# Antibody Fv mutations against a Nocardia pyridoxamine 5'-phosphate oxidase putative domain-containing protein

The target is a pyridoxamine 5'-phosphate oxidase putative domain-containing protein from Nocardia, possibly just one domain of it: MSLPRTTSKSLSDSEIRQLAARIEAGQKPTVWFTAAAVGIEAGRSGKVVGMADPSEPDYLRVRPAGSTDTLAFSPSELTLASPHRRGRR

The starting Fv, with heavy chain (HC) and light chain (LC) each numbered sequentially: VH: EVQLVQSGAEVKKPGDSLKISCKGSGYTFTNYSIGWVRQKPGKGLEWMGIIYPKEIVKRYSPSSLGQVSISVDKSISTAYLQWSSLKASDTAMYYCARGARPPGSSGGSYQYGYWGQGTLVTVSS VL: QSVLTQPPSVSAAPGQKVTISCSGSNSNIGRYFVSWYQQLPETAPKLLIYENSKRPSGIPDRFSGSKSGTSATLGITGLQTGDEADYYCGTYDSSLPMAVFGTGTKVTVL

Here is the predicted structure of the unmutated complex.
């Protein structure tokens, strides 16, 4: 039996620090949802619009592509590794 | 004297829409999370989702996502839980609850210090 | 069902002690604060214990909470008929991920 092919690496501590710096600089970095994400199809993109205190388990604030809502996610639900190969647009 | 006062009981039919409310008083509404918890007849507590009213950030349980919508109106210190189309399986007591501590207090958002009295929703044909 | 398992019921005579276990895992109790709630018949839940072992104002010290590894325990000493209720543990689970409540325990005073 094989597992699903959603092999995206979740956010590391160094990647989270990089995201935090980009947000502080006024950017809204792109992330992708992993298979662990609740209620969002794995591989969908989103924009990180902020962070709450890291003591909260779901401190990453992300607006998924196509959504008007800002939702709270944990690092394990997100990745910087795009699930798509180049050439898709 | 923190209080959460919920809207009254509802008797509905499958397919009906519904919006129930939870008004907070005795504290700064935007400083604390509001969670929604349901309890089906004779069953335990089931967490449905949470909203952080200051920046209007939400999180849903897997079973609630796409089934209900959580929202707030900050001007009247009120949170809402809303269905576009009720099912008989939505029959339950619905509680709103406020976090015991402000967000960023080591998970205080998920420890519920104050509870509304509940709104009984009965969905039957 | 819940990833937090509690015994369905416990009972004891007035004045005695009961304990209620909440069994979880490293993805929940092993990582996050545990809270405990009392639900008296036909009422809303009330917070008894937060941050594993702290009591809110107004909760008597005969209620106590503790956590070891992936399990948490609520203790009730000096049991009274007014303690007949359902009791729930609660925490966050990072593998789901979501907040969760335990399966619930009914306390009966004999």
């Amino acid at each position: 039996m094989s597992l699903p092919r959603t092999t995206s690496k979740s956010l590391s501590d160094s990647e989270i620090r990089q995201l935090a710096a980009r947000i502080e600089a006024g950017q809204k970095p792109t992330v992708w949802f992993t298979a662990a994400a609740v209620g969002i199809e794995a591989g969908r993109s989103g924009k990180v619009v902020g962070m709450a205190d890291p003591s909260e388990p779901d401190y990453l604030r992300v607006r998924p592509a196509g959504s008007t809502d800002t939702l709270a996610f944990s690092p394990s639900e997100l990745t910087l590794a795009s699930p798509h190969r180049r050439g898709r647009r | 004297e923190v209080q959460l006062v919920q809207s009254g009981a509802e008797v509905k039919k499958p397919g009906d829409s519904l919006k129930i409310s939870c008004k907070g008083s005795g504290y700064t509404f935007t400083n604390y999370s509001i969670g929604w918890v349901r309890q089906k007849p004779g069953k335990g507590l089931e967490w449905m989702g949470i909203i952080y009213p200051k920046e209007i950030v939400k999180r849903y349980s897997p079973s609630s996502l796409g089934q209900v919508s959580i929202s707030v109106d900050k001007s009247i210190s009120t949170a809402y839980l809303q269905w576009s189309s009720l099912k008989a399986s939505d029959t339950a007591m619905y509680y709103c609850a406020r976090g015991a501590r402000p967000p960023g207090s080591s998970g205080g958002s998920y420890q519920y210090g104050y509870w509304g009295q509940g709104t009984l929703v009965t969905v039957s044909s | 069902q819940s990833v937090l398992t509690q015994p369905p019921s416990v009972s004891a005579a007035p004045g005695q002690k009961v304990t209620i276990s909440c069994s979880g895992s490293n993805s929940n109790i092993g990582r996050y604060f545990v809270s405990w709630y009392q639900q008296l018949p036909e009422t809303a839940p009330k917070l008894l214990i937060y941050e594993n072992s702290k009591r809110p104002s107004g909760i008597p010290d005969r209620f106590s909470g503790s956590k070891s590894g992936t399990s948490a325990t609520l203790g009730i000493t000096g049991l009274q008929t007014g303690d007949e209720a359902d009791y729930y543990c609660g925490t966050y689970d990072s593998s789901l991920p979501m907040a969760v409540f335990g399966t619930g325990t009914k306390v009966t005073v004999l």

All structures and effects on binding here are computer predictions, not measurements.

## The heavy-chain loops and the target's acidic patch

In round 1, the binder bearing HC p.Ser109Arg is predicted to stick to the target worse than the reference, meaning the best design so far, here the starting Fv. HC Ser109, in CDR-H3, only grazes target Glu56. Arginine looks like a natural partner for that acid, but the variant cannot be placed reliably on the target. The long side chain may not fit, and the reference stays.

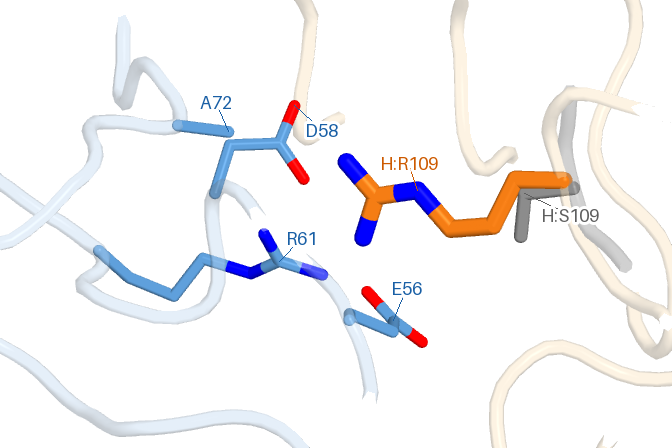
HC p.Ser109Arg laid onto the earlier design's pose near target Glu56, Asp58, Arg61 and Ala72, with the old side chain gray, the new one orange and target residues blue. These views use one predicted model apiece and draw its polar contacts as dashes; some don't hold up in repeat predictions, and the text doesn't count them.

Round 2 tries HC p.Tyr52Ser, which comes out as probably a worse binder in the prediction. HC Tyr52, in CDR-H2, makes only glancing contact with target Glu56, Asp58 and Arg61, yet serine leaves the binding mode uncertain. The ring may help shape the binding surface.

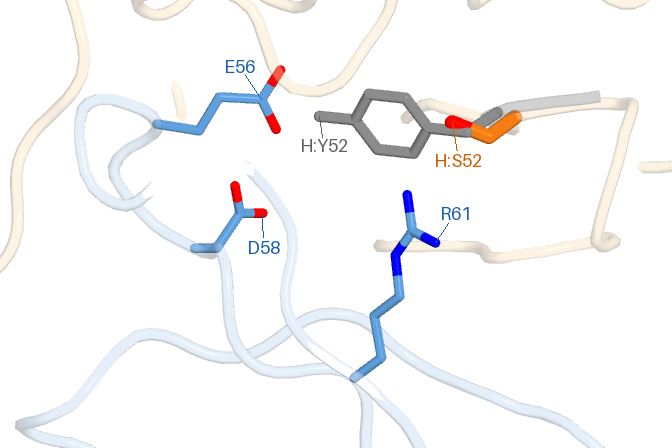
HC p.Tyr52Ser with target Glu56, Asp58 and Arg61.

Given HC p.Tyr52Arg + p.Val57Pro + p.Ser105Pro in round 3, the model expects diminished binding. In the reference, HC Val57 of CDR-H2 rests against target Arg61, Thr70, Leu71 and Ala72, all strand residues, while HC Ser105 of CDR-H3 skims target Ser55. No dependable complex emerges. Proline could distort the backbone beside the target strand, but the tyrosine is also gone, so the blame cannot be assigned.

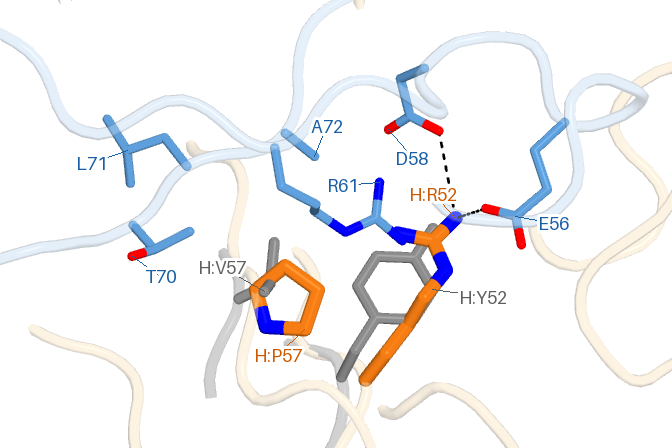
HC p.Val57Pro and p.Tyr52Arg with target Glu56, Asp58, Arg61, Thr70, Leu71 and Ala72.

## CDR-L3 and the neighbouring loops

In round 4, HC p.Gly108Ser + LC p.Pro97Arg enhances predicted affinity. HC Gly108, in CDR-H3, has no lasting target contact, whereas serine hydrogen-bonds to target Glu56. LC Pro97, in CDR-L3, lies against target Val38 and Glu77. Arginine gives up the valine contact but forms a salt bridge with Glu77 and hydrogen bonds to target Ser74 and Ser76. Both mutations offer donors to an acidic surface, so either could be responsible. Both enter the reference.

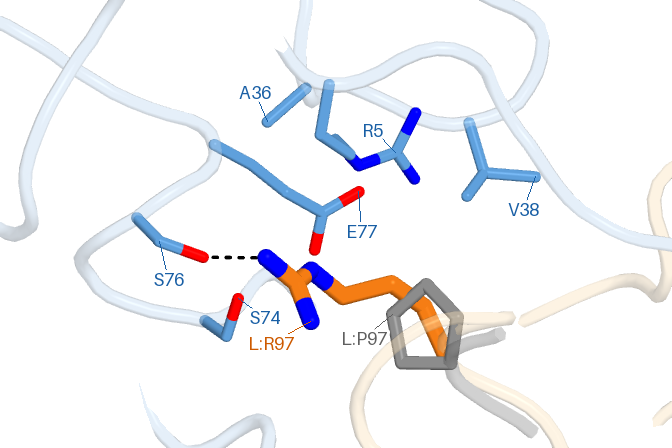
LC p.Pro97Arg with target Arg5, Ala36, Val38, Ser74, Ser76 and Glu77.

Judged against this new reference, round 5's HC p.Arg59Ile + LC p.Tyr92Phe confers greatly diminished predicted binding. HC Arg59, in CDR-H2, leans on target Asp58, hydrogen-bonds to the target Ala72 backbone and forms a salt bridge with target Glu77. Isoleucine can supply neither polar interaction. LC Tyr92, in CDR-L3, sits against target Pro57 and loses only its hydroxyl. The variant has no trustworthy placement, and I suspect the lost arginine, though it is not tested alone.

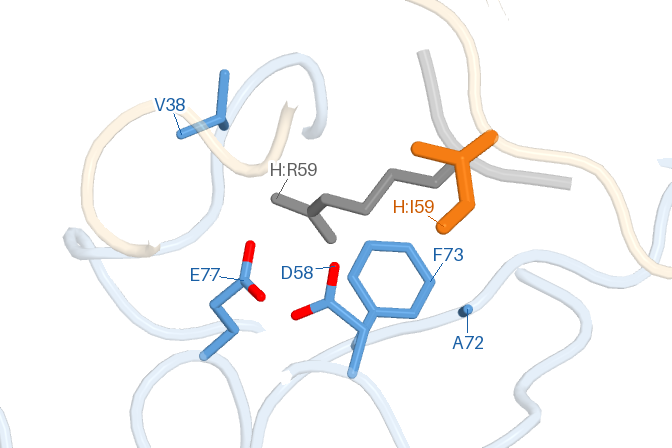
HC p.Arg59Ile with target Val38, Asp58, Ala72, Phe73 and Glu77.

In round 6, the binder carrying HC p.Val57Trp + p.Gly104Leu + LC p.Leu96Val is expected to hold the target less well than the reference. HC Trp57 keeps the valine's contacts with target Arg61 and Ala72 but touches Thr70 instead of Leu71. In CDR-H3, HC Leu104 presses against target Glu56 where glycine made a backbone hydrogen bond, and HC Ser105 picks up such a bond. LC position 96, in CDR-L3, brushes target Val38 either way. The extra hydrophobic bulk may suit this polar surface poorly.

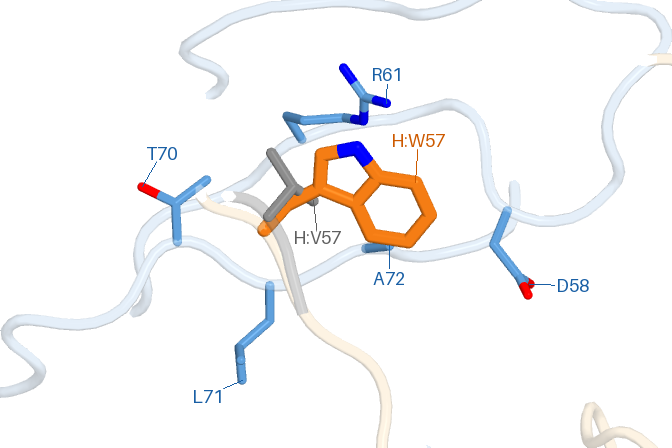
HC p.Val57Trp with target Asp58, Arg61, Thr70, Leu71 and Ala72.

Round 7 makes HC p.Tyr110Gly, and the computed verdict is probably a weaker binder. This CDR-H3 tyrosine lies on target Pro57 and hydrogen-bonds to target Asp58, and glycine does neither. HC Ser109 comes into contact with the proline, but HC Ser108 loses its bond to target Glu56. Tyrosine seems well matched here, offering a ring for the proline and a hydroxyl for the adjacent acid.

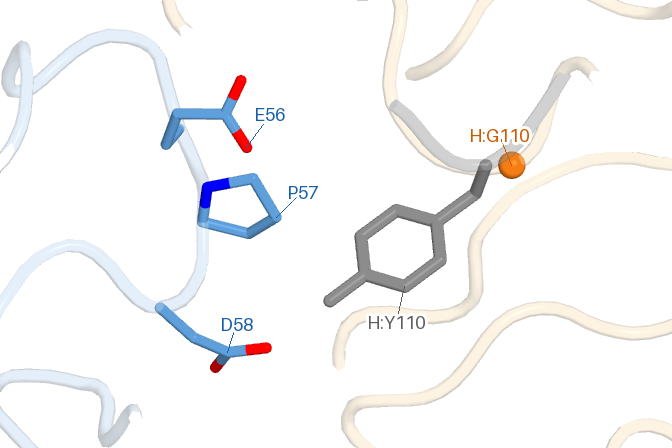
HC p.Tyr110Gly with target Glu56, Pro57 and Asp58.

With HC p.Ser105Gly + LC p.Met98Arg in round 8, the model expects improved binding. HC Ser105 only skims target Ser55 and Glu56, while glycine makes a backbone hydrogen bond to Ser55, perhaps because it lets the loop approach more closely. HC Ser108 and Ser109 lose hydrogen bonds to target Glu56. LC position 98, in CDR-L3, has no persistent contact with either side chain, although positive charge could complement the acidic target from a distance. The credit cannot be divided, and both mutations are carried forward.

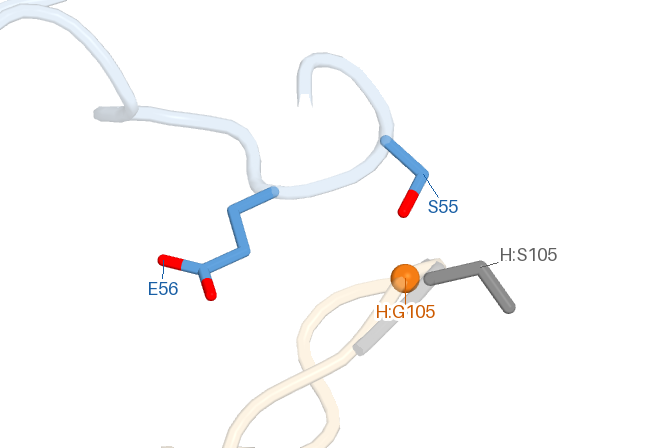
HC p.Ser105Gly with target Ser55 and Glu56.

In round 9, HC p.Gly105Pro + LC p.Tyr32Glu + p.Arg97Leu reduces predicted affinity. Proline, which has no backbone NH, loses the HC Gly105 bond to target Ser55. LC Tyr32, in CDR-L1, rests on target Pro57, whereas glutamate makes no stable contact and brings negative charge toward an acidic loop. LC Leu97 touches target Val38 and Glu77 but lacks the arginine's hydrogen bonds to target Ser76 and the Ala36 backbone. Any of these losses could matter.

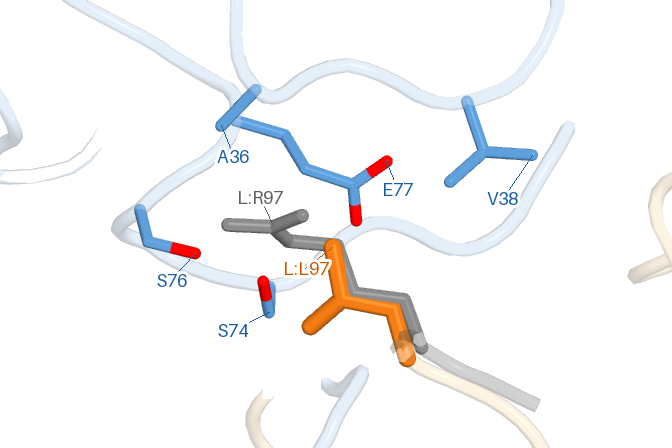
LC p.Arg97Leu with target Ala36, Val38, Ser74, Ser76 and Glu77.

## CDR-H2 along the target strand

Compared with the reference, round 10's HC p.Val57Glu + p.Arg59Tyr confers far weaker predicted binding. HC Val57 sits against target Arg61 and Thr70 to Ala72, and HC Arg59 now forms salt bridges with target Asp58 and Glu77. Glutamate might seem a partner for target Arg61, but it puts charge on a partly nonpolar patch, while tyrosine cannot balance the acids. The model settles on no arrangement, as in the earlier round that removed HC Arg59.

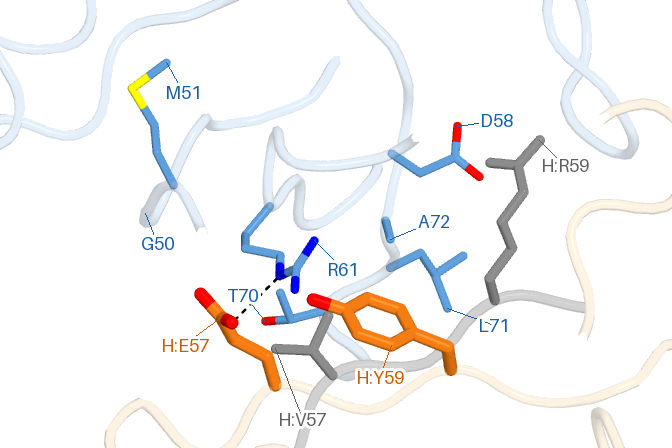
HC p.Val57Glu + p.Arg59Tyr with target Gly50, Met51, Asp58, Arg61, Thr70, Leu71 and Ala72.

## The CDR-L3 and CDR-H3 loop tips

In round 11, the binder bearing LC p.Leu96Gly is predicted to stick far worse than the reference. LC Leu96 has no consistent target contact, yet the variant's position on the target becomes unreliable. The contacts do not explain this, though glycine might loosen CDR-L3 in this particular sequence.

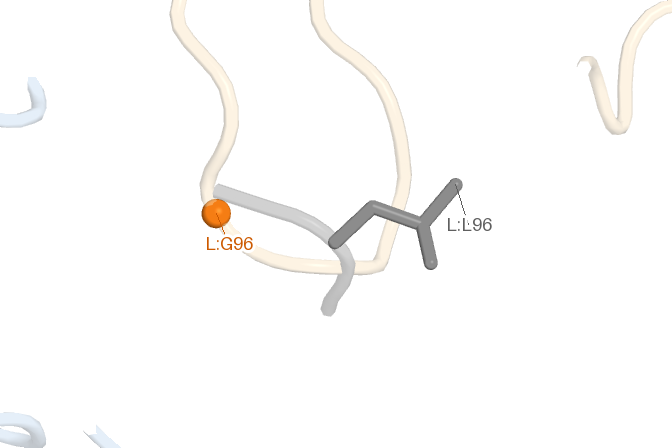
LC p.Leu96Gly laid onto the earlier design's pose, with no target residue close enough to draw.

Round 12 introduces HC p.Ser106Pro, and the prediction reads as probably a much better binder. Serine and proline both just graze target Ser55, so the visible changes lie elsewhere. HC Pro103 settles against target Glu56, HC Ser109 makes a backbone hydrogen bond to the same residue, and HC Glu55 in CDR-H2 forms a salt bridge with target Arg61. HC Tyr60 loses contact with target Leu71. Proline restricts the backbone, so it plausibly holds this glycine-rich CDR-H3 in a useful shape. It joins the reference.

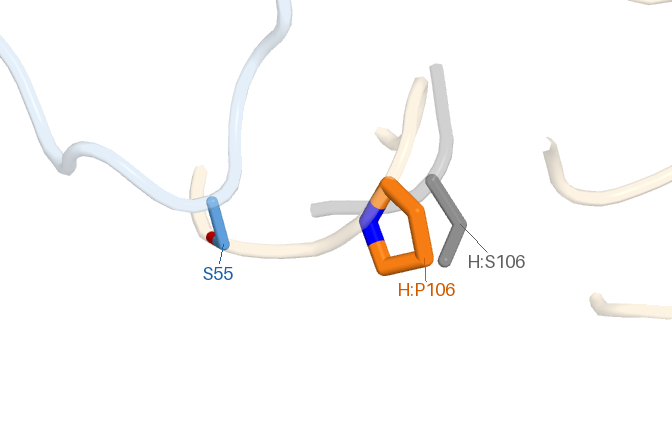
HC p.Ser106Pro with target Ser55.

Given HC p.Glu55Gln + LC p.Leu96Gly + p.Arg97Pro in round 13, the model expects binding to improve. HC Gln55 still touches target Arg61, without the salt bridge. LC position 96 brushes target Val38 before and after, and the restored LC Pro97 gives up the arginine's contacts with target Val38 and Glu77.

Meanwhile, LC Arg98 gains a salt bridge to target Asp58. HC Arg59 trades its close packing with that aspartate for contact with target Phe73 and a bond to the target Val38 backbone. HC Ser109 loses its backbone bond to target Glu56, and HC Tyr110 leaves target Pro57. My reading is that a reshaped CDR-L3 positions LC Arg98 better. LC Gly96, so costly in round 11, is accommodated here, perhaps thanks to the neighbouring proline. All three mutations are kept, with none individually credited.

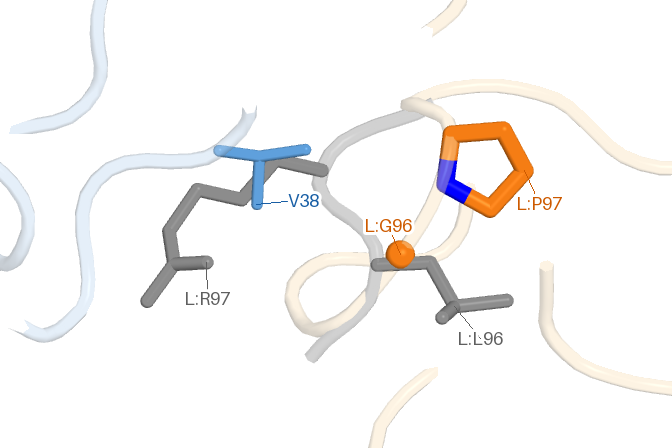
LC p.Arg97Pro and p.Leu96Gly near target Val38, with the old binder laid onto the new pose.

## Around target Glu56 and Asp58

In round 14, HC p.Ile56Tyr + p.Gly104Lys lowers predicted affinity. HC position 56, in CDR-H2, only skims target Thr70 with either side chain. HC Lys104 keeps the glycine's backbone hydrogen bond to target Glu56 but adds no salt bridge. The contacts leave the drop unexplained, although the loop may prefer glycine's backbone freedom, which would also fit round 6.

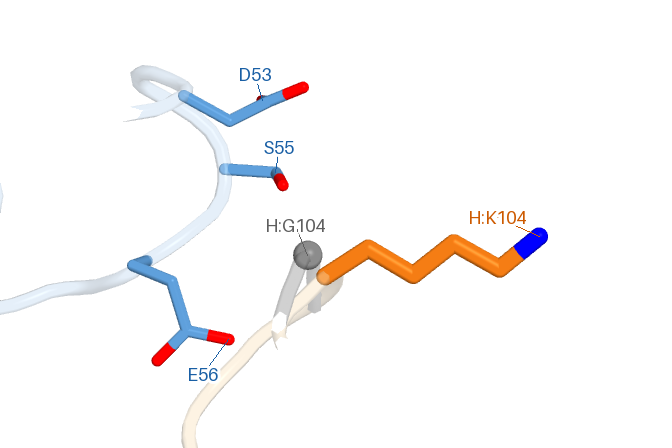
HC p.Gly104Lys with target Asp53, Ser55 and Glu56.

Judged against the reference, round 15's LC p.Tyr92Arg + p.Arg98Gln confers sharply diminished predicted binding. LC Tyr92 lies against target Pro57 and Asp58 and hydrogen-bonds to the latter. Arginine keeps the proline contact and forms a salt bridge with Asp58. However, LC Arg98 rests on target Val38 and bridges target Asp58 and Glu77, all of which glutamine merely grazes. HC Arg59 also loses its salt bridge to target Asp58, and HC Gln55 leaves target Arg61. Relocating the positive charge apparently does not preserve the network.

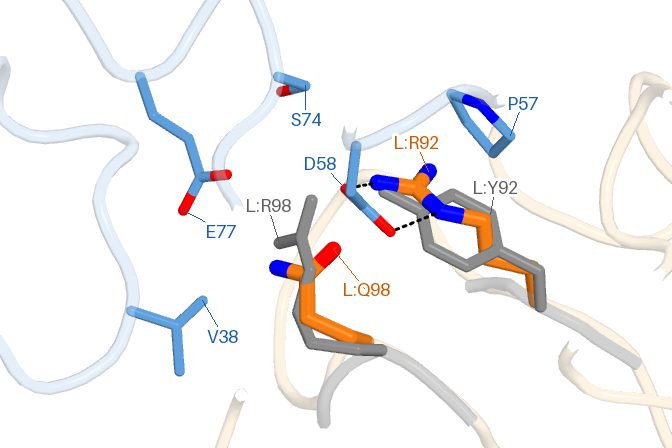
LC p.Tyr92Arg + p.Arg98Gln with target Val38, Pro57, Asp58, Ser74 and Glu77.

In round 16, the binder with LC p.Arg98Gln alone is predicted to stick worse than the reference. Glutamine keeps none of the arginine's contacts with target Val38, Asp58 and Glu77. HC Arg59 loses its bonds to target Asp58 and the Val38 backbone, and HC Gln55 again leaves target Arg61. New contacts from HC Arg59 to target Ala72 and from LC Pro97 to target Glu77 do not appear to compensate. This isolates the value of LC Arg98, and the larger drop in round 15 suggests that replacing LC Tyr92 adds its own cost.

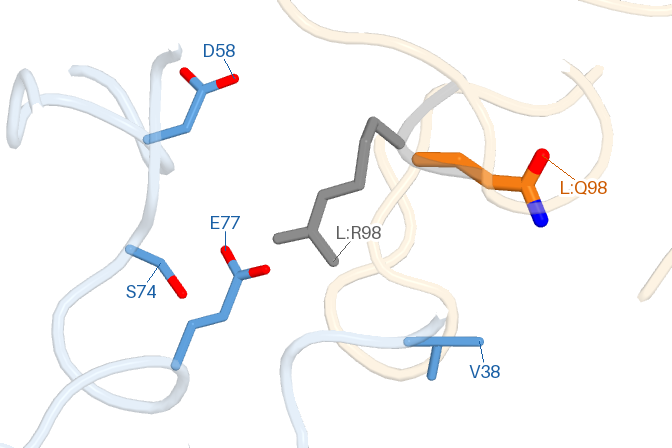
LC p.Arg98Gln with target Val38, Asp58, Ser74 and Glu77.

## The whole interface

The best design is the round 13 reference, with a confidently modelled interface and far better predicted binding than the start. It carries HC p.Glu55Gln + p.Ser105Gly + p.Ser106Pro + p.Gly108Ser and LC p.Leu96Gly + p.Met98Arg.

Its sequence is: VH: EVQLVQSGAEVKKPGDSLKISCKGSGYTFTNYSIGWVRQKPGKGLEWMGIIYPKQIVKRYSPSSLGQVSISVDKSISTAYLQWSSLKASDTAMYYCARGARPPGGPGSSYQYGYWGQGTLVTVSS VL: QSVLTQPPSVSAAPGQKVTISCSGSNSNIGRYFVSWYQQLPETAPKLLIYENSKRPSGIPDRFSGSKSGTSATLGITGLQTGDEADYYCGTYDSSGPRAVFGTGTKVTVL

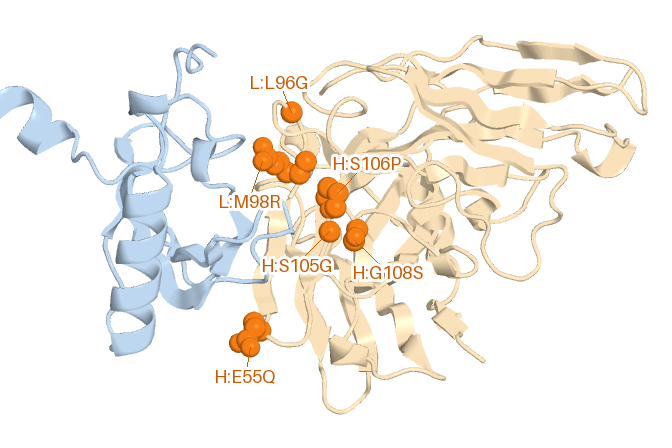
The whole final complex, with the target pale blue, the binder pale orange and side chains that differ from the start as orange spheres.

The predictions favor arginines at HC 59 and LC 98, both paired with target Asp58 and Glu77. Along the target strand, they favor compact, nonpolar HC Val57. Beside it, HC Lys58 makes backbone hydrogen bonds to target Thr70 and Ala72 and a salt bridge to Asp69, while framework HC Pro62 and Leu65 cover target Val38 and Gly39. Those three binder positions are never mutated, so their importance is untested.

Around target Pro57 and Asp58, the model prefers tyrosines at LC 32, LC 92 and HC 110, with HC Tyr52 retained nearby. Against target Ser55 and Glu56, it favors backbone hydrogen bonds from HC Gly104 and Gly105, followed by HC Pro106.

The predictions argue against removing either arginine, stripping out the tyrosines or adding bulk at HC 57 and 104, though several of these changes appear only in combination. They also discourage adding positive charge just because an acid is close, as at HC 109, and using glycine at LC 96 without the surrounding changes that accompany it in round 13.